Student: The target is the Gag protein of Clathrus columnatus: MWIQSMFPRADNNRLKGEQNWLPWAQTMKDLLENISLWKIIMGEEPKPSPKSPEFEIWKAKDSYIRIAYSQCVKQEIIPKLAGLDEKQAWDLMENEFKQSGTGSIVY

The starting minibinder is: SEEEEIEELLKKLPPKVQKLFKELSKNASPETRKLIVRSYIYRREKEKEYERRERRRRRRRRRR

Computed backbone of the complex, before any changes:
């Protein structure tokens, strides 16, 4: 089963930095949309109250996405994501690796 | 087996989370499924440990 290749886990496909941000981010977005988890990252499914019945399921989605990140970035990036939820981690990576004002093509 | 190990780990979780992980990972390898479930359990245990520490700190402050 090629499920292991759903996420860009292969050494050459992992996020390395600015040099492969665009293809990596597009791949991750497509995969997360396919399993209905991209809306959380875009803030369209906001974190519920800890007392809400939806909190446990949201937390499981958050955990899944954060695990996917840890499997799909190079090892040096993993500590930067520590303590961040799935949206904060995405925003950090986007801010760090999406080139702005440098002339790189960005989607 | 890997499948039996994964199922035993899943049984430790609330039913809604069990269902979610099964749906999200139905096409994942056993290695990936185990990683997902173990990591969720680990994080859940860390949160419980933090809550226990906070309760002990509150009791200690009561004496100070």
């Amino acid at each position: 089963m090629w499920i292991q290749s759903m996420f860009p886990r292969a050494d050459n496909n992992r996020l390395k930095g600015e040099q492969n941000w665009l293809p990596w981010a597009q791949t991750m977005k497509d995969l997360l949309e396919n399993i209905s988890l991209w809306k959380i990252i875009m803030g369209e499914e906001p974190k519920p109250s800890p007392k809400s019945p939806e909190f446990e399921i949201w937390k499981a989605k958050d955990s899944y996405i954060r695990i996917a990140y840890s499997q799909c970035v190079k090892q040096e990036i993993i500590p930067k994501l520590a303590g961040l939820d799935e949206k904060q981690a995405w925003d950090l990576m986007e801010n760090e690796f999406k080139q702005s004002g440098t002339g790189s093509i960005v989607y | 087996s890997e499948e039996e190990e994964i199922e035993e780990l899943l049984k430790k979780l609330p039913p809604k989370v069990q269902k979610l992980f099964k749906e999200l990972s139905k096409n994942a390898s056993p290695e990936t499924r185990k990683l997902i479930v173990r990591s969720y359990i680990y994080r859940r245990e860390k949160e419980k440990e933090y809550e226990r520490r906070e309760r002990r700190r509150r009791r200690r402050r009561r004496r100070r």

Tutor: Every structure and binding outcome here is computed, and none is measured.

Student: What does L24E+I36V do?

Tutor: It is predicted to diminish binding. Binder L24 sits against target I35, L37 and Y64, and binder I36 against target Y64 and I67. The variant has no reliable placement. Charge on this hydrophobic patch or a shorter side chain could be responsible.

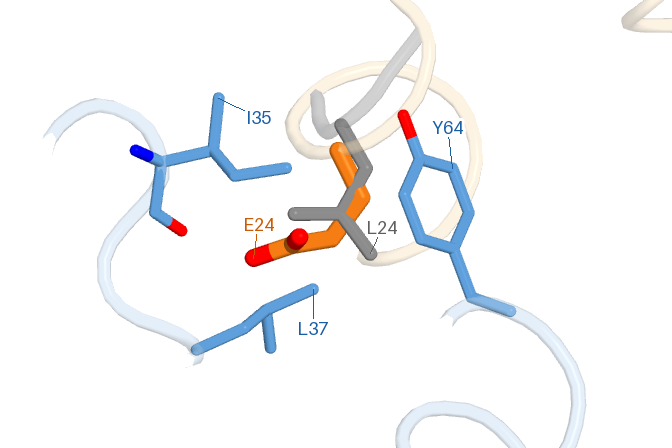
L24E overlaid on the earlier pose near target I35, L37 and Y64, with the old side chain gray, the new orange and target residues blue. The close-ups each come from a single predicted structure, whose polar contacts are dashed; the text goes by what most predictions agree on, which may be fewer bonds.

Student: And L35E+Y40F?

Tutor: This variant ranks lower. Binder L35 touches target I67 and Q71, while Y40 hydrogen-bonds to target E56 and lies against K59, A60 and S63. No dependable pose emerges, and either the added charge or the missing hydroxyl may be the cause.

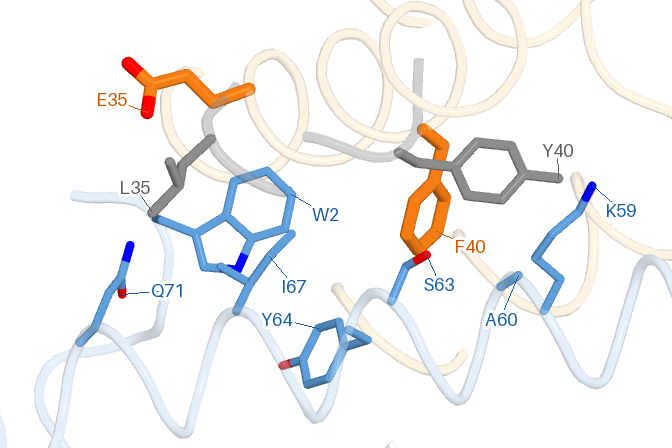
L35E+Y40F with target K59, A60, S63, I67 and Q71.

Student: What about L35A alone?

Tutor: It is predicted to be deleterious, and the binder's position becomes uncertain. The starting design seems to need leucine's reach toward target I67 and Q71.

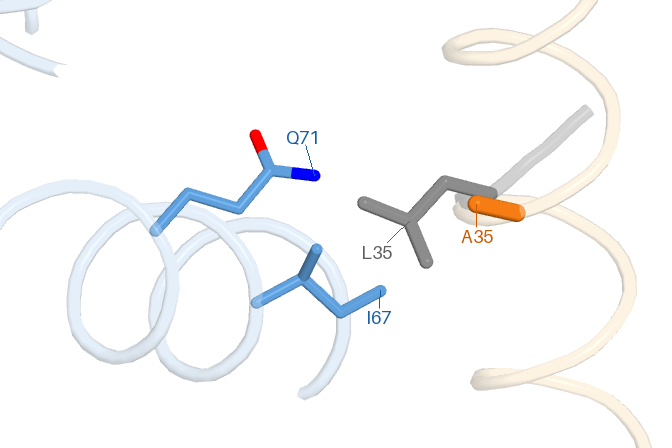
L35A beside target I67 and Q71.

Student: How does E47M fare?

Tutor: It is expected to reduce affinity. Binder E47, in the third helix, forms a salt bridge with target K59. Methionine cannot supply that charge, which may explain why no convincing pose results.

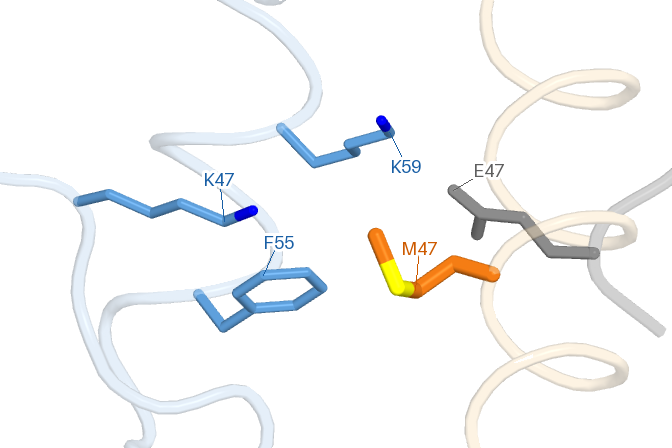
E47M near target F55 and K59.

Student: What happens with A28N+R43Q?

Tutor: The pair is predicted to boost binding and becomes the running best. In the binder's loop, A28 has no steady contact, whereas N28 hydrogen-bonds to target Y64. Q43 keeps a hydrogen bond to target S63 and removes a positive charge beside target R66. Either the new bond or reduced repulsion could outweigh the contacts lost, including binder P14's with target E56.

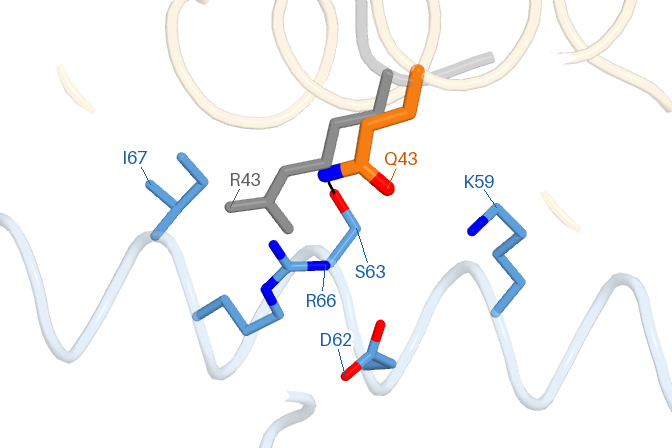
R43Q near target S63 and R66.

Student: What does adding K16L+P30Y do?

Tutor: It is predicted to destabilize the complex greatly, leaving no trustworthy pose. Binder K16, in the second helix, rests against target I57, while P30 has no steady contact. Proline might help start the third helix, but the contacts don't explain the result.

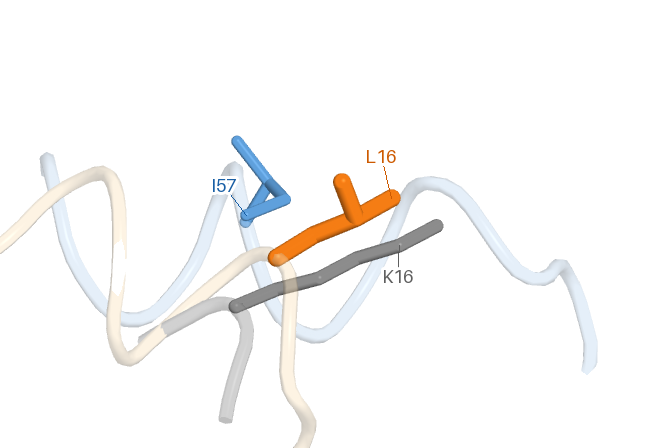
K16L beside target I57.

Student: And S39D?

Tutor: This substitution is predicted to be beneficial and joins the running best. Binder S39, in the third helix, touches only target I67. Aspartate keeps that contact, hydrogen-bonds to target S63 and forms a salt bridge with R66, so a short acid appears well suited here. Binder N28, S29 and T32 also gain hydrogen bonds to target Q4.

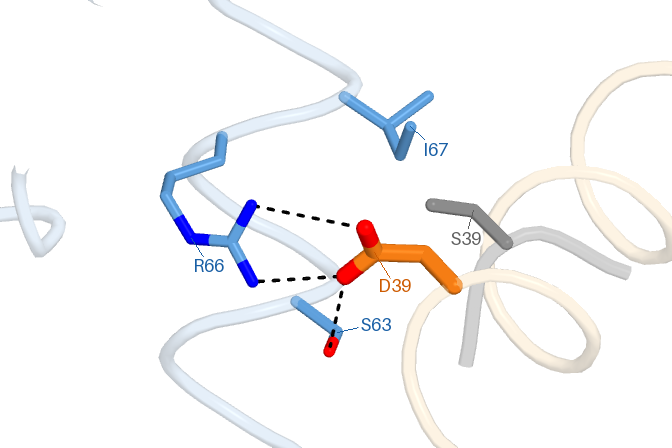
S39D with target S63, R66 and I67.

Student: What about D39Q?

Tutor: It ranks far lower. Glutamine still touches target S63 and I67, but the hydrogen bond and salt bridge disappear, as do the bonds from binder N28 and T32 to target Q4. Simple contact seems a poor replacement for charge pairing.

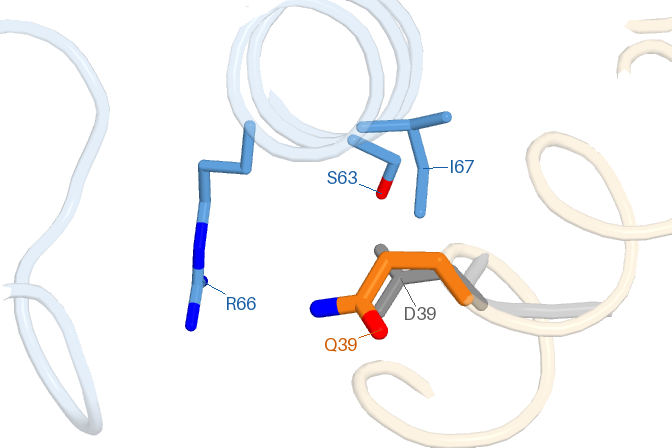
D39Q with target S63, R66 and I67.

Student: And D39R?

Tutor: It is expected to reduce affinity sharply. Of aspartate's partners, arginine retains only target I67. It also brings positive charge toward target R66, probably an unfavorable pairing.

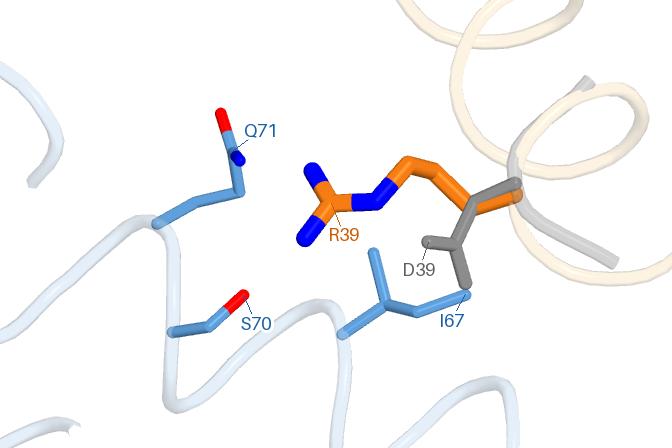
D39R near target I67, S70 and Q71, with the old binder overlaid on the new pose.

Student: How does I36D fare?

Tutor: A large loss of binding is predicted, with no reliable pose. Binder I36, in the third helix, nestles against target S63, Y64 and I67. Aspartate would have to shed water against a largely nonpolar surface, which is likely costly.

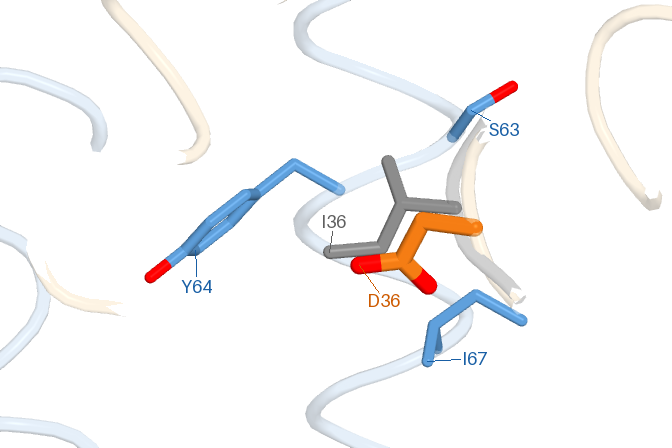
I36D overlaid on the earlier pose near target S63, Y64 and I67.

Student: What does E47D do?

Tutor: It is predicted to stabilize the complex, and the running best takes it on. Both acids touch target F55 and form a salt bridge with K59. Elsewhere, binder L24 regains contact with target I35, while Q43 loses contact with target K59. The shorter acid may seat the helix better, though the contacts give no clear reason.

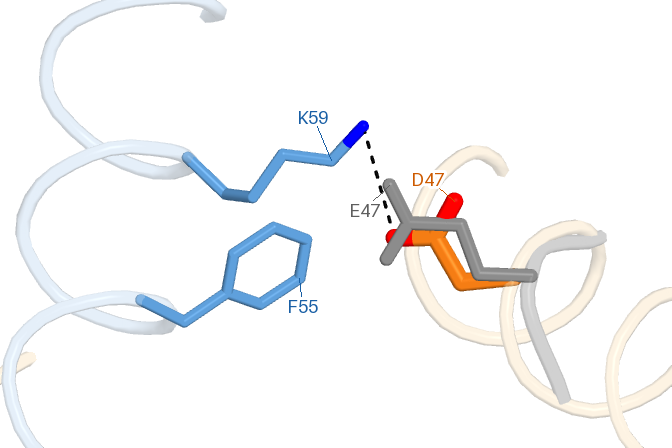
E47D with target F55 and K59.

Student: And L35Y?

Tutor: The variant ranks much lower. Leucine rests against target I67, whereas tyrosine only grazes it. The large ring probably fits poorly, despite a new contact between binder N27 and target W2.

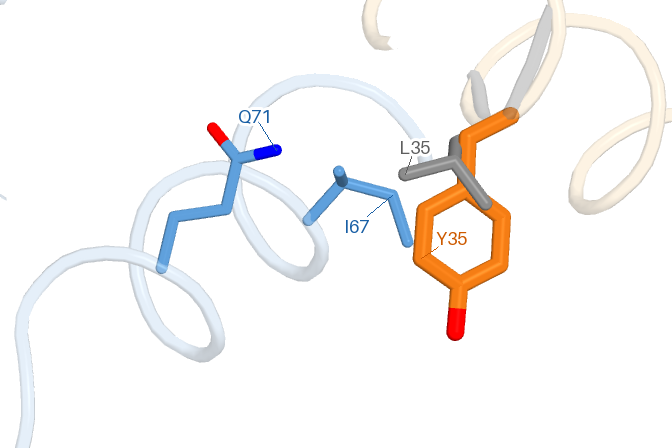
L35Y beside target I67 and Q71.

Student: What about I36W?

Tutor: It is predicted to diminish binding greatly. Tryptophan keeps contact with target Y64 and gains a backbone hydrogen bond with S63, but loses I67. Binder N28 also loses its bond to target Y64, suggesting that the bulk disturbs neighboring contacts.

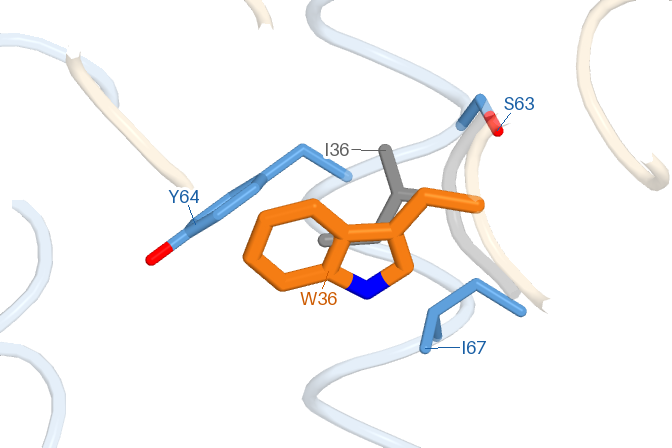
I36W with target S63, Y64 and I67.

Student: What happens with D39S?

Tutor: It is predicted to be strongly deleterious. Restoring serine leaves only the contact with target I67, without the S63 hydrogen bond or R66 salt bridge. Those interactions apparently still matter with D47 in place.

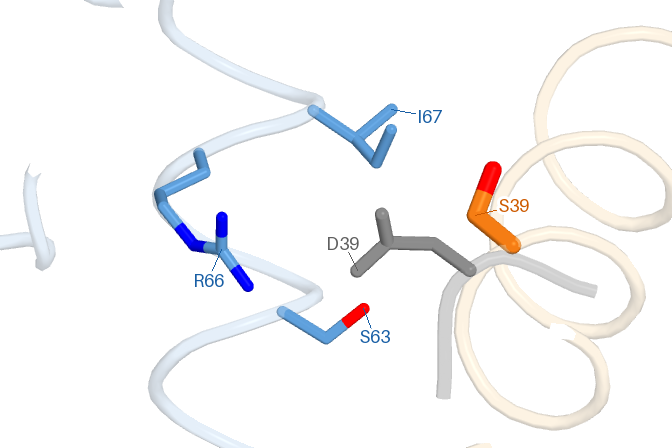
D39S with target S63, R66 and I67.

Student: And I36R?

Tutor: It is predicted to destabilize the complex severely, and no credible placement remains. Isoleucine's fit against target Y64 and I67 gives way to a long, charged side chain. Together with aspartate and tryptophan, this suggests the site prefers something compact and hydrophobic.

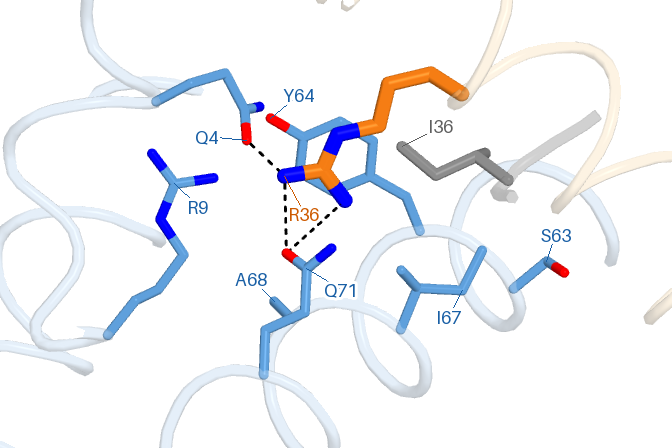
I36R near target S63, Y64 and I67.

Student: How does D39N fare?

Tutor: A steep drop in affinity is expected. Asparagine touches target I67 but loses the interactions with S63 and R66. Because it is nearly aspartate's size, this is the clearest sign that the negative charge matters.

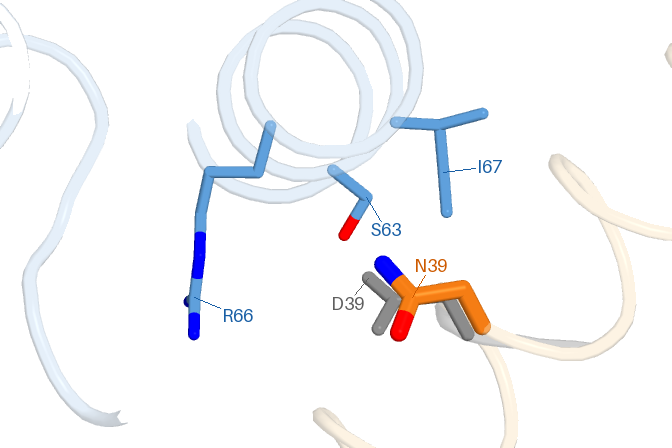
D39N with target S63, R66 and I67.

Student: What about L35A+R44D?

Tutor: The pair is predicted to be roughly neutral and is not carried forward. A35 still touches target I67. Binder R44 lies against target F55 and K59, while D44 instead forms a salt bridge with K59. That bridge might offset a cost from alanine, or this design might tolerate L35A better than the starting one does.

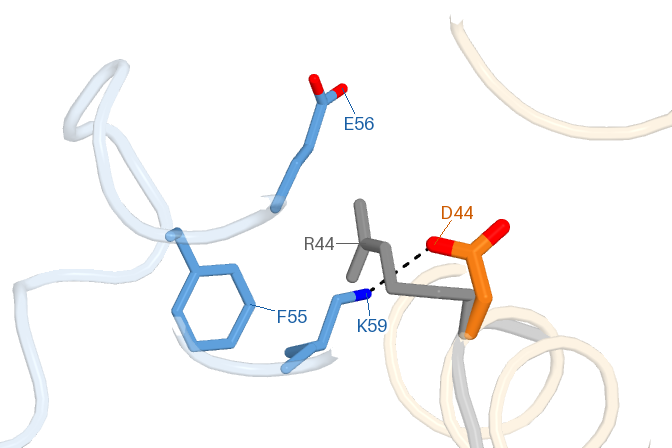
R44D near target F55, E56 and K59.

Student: Which design is best overall?

Tutor: The one carrying A28N+R43Q+S39D+E47D, which ranks far higher than the start and has a confidently predicted interface: SEEEEIEELLKKLPPKVQKLFKELSKNNSPETRKLIVRDYIYQREKDKEYERRERRRRRRRRRR

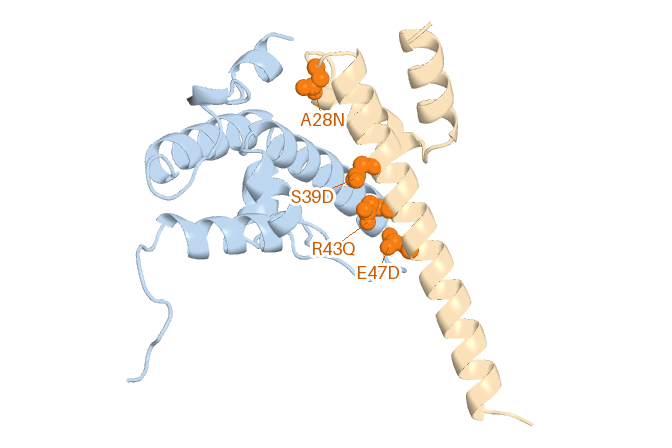
The final complex, with the target pale blue, the binder pale orange and side chains that differ from the start as orange spheres.

Student: What does this target want from a binder?

Tutor: The predictions favor a hydrophobic center supported by well-placed acids. Binder I36 meets target Y64 and I67, while L24 covers target I35, L37 and Y64, though its role is never tested alone. Leucine suits binder position 35, with alanine tolerated only in the later design alongside R44D.

Aspartate is favored at binder position 39, facing target S63 and R66, and at 47, facing target K59. Binder N28 and Q43 are favored as a pair, with N28 hydrogen-bonding to target Q4 and Y64. The predictions argue against charge at binder position 36, large rings at 35 or 36, and giving up the acid at 39 or 47.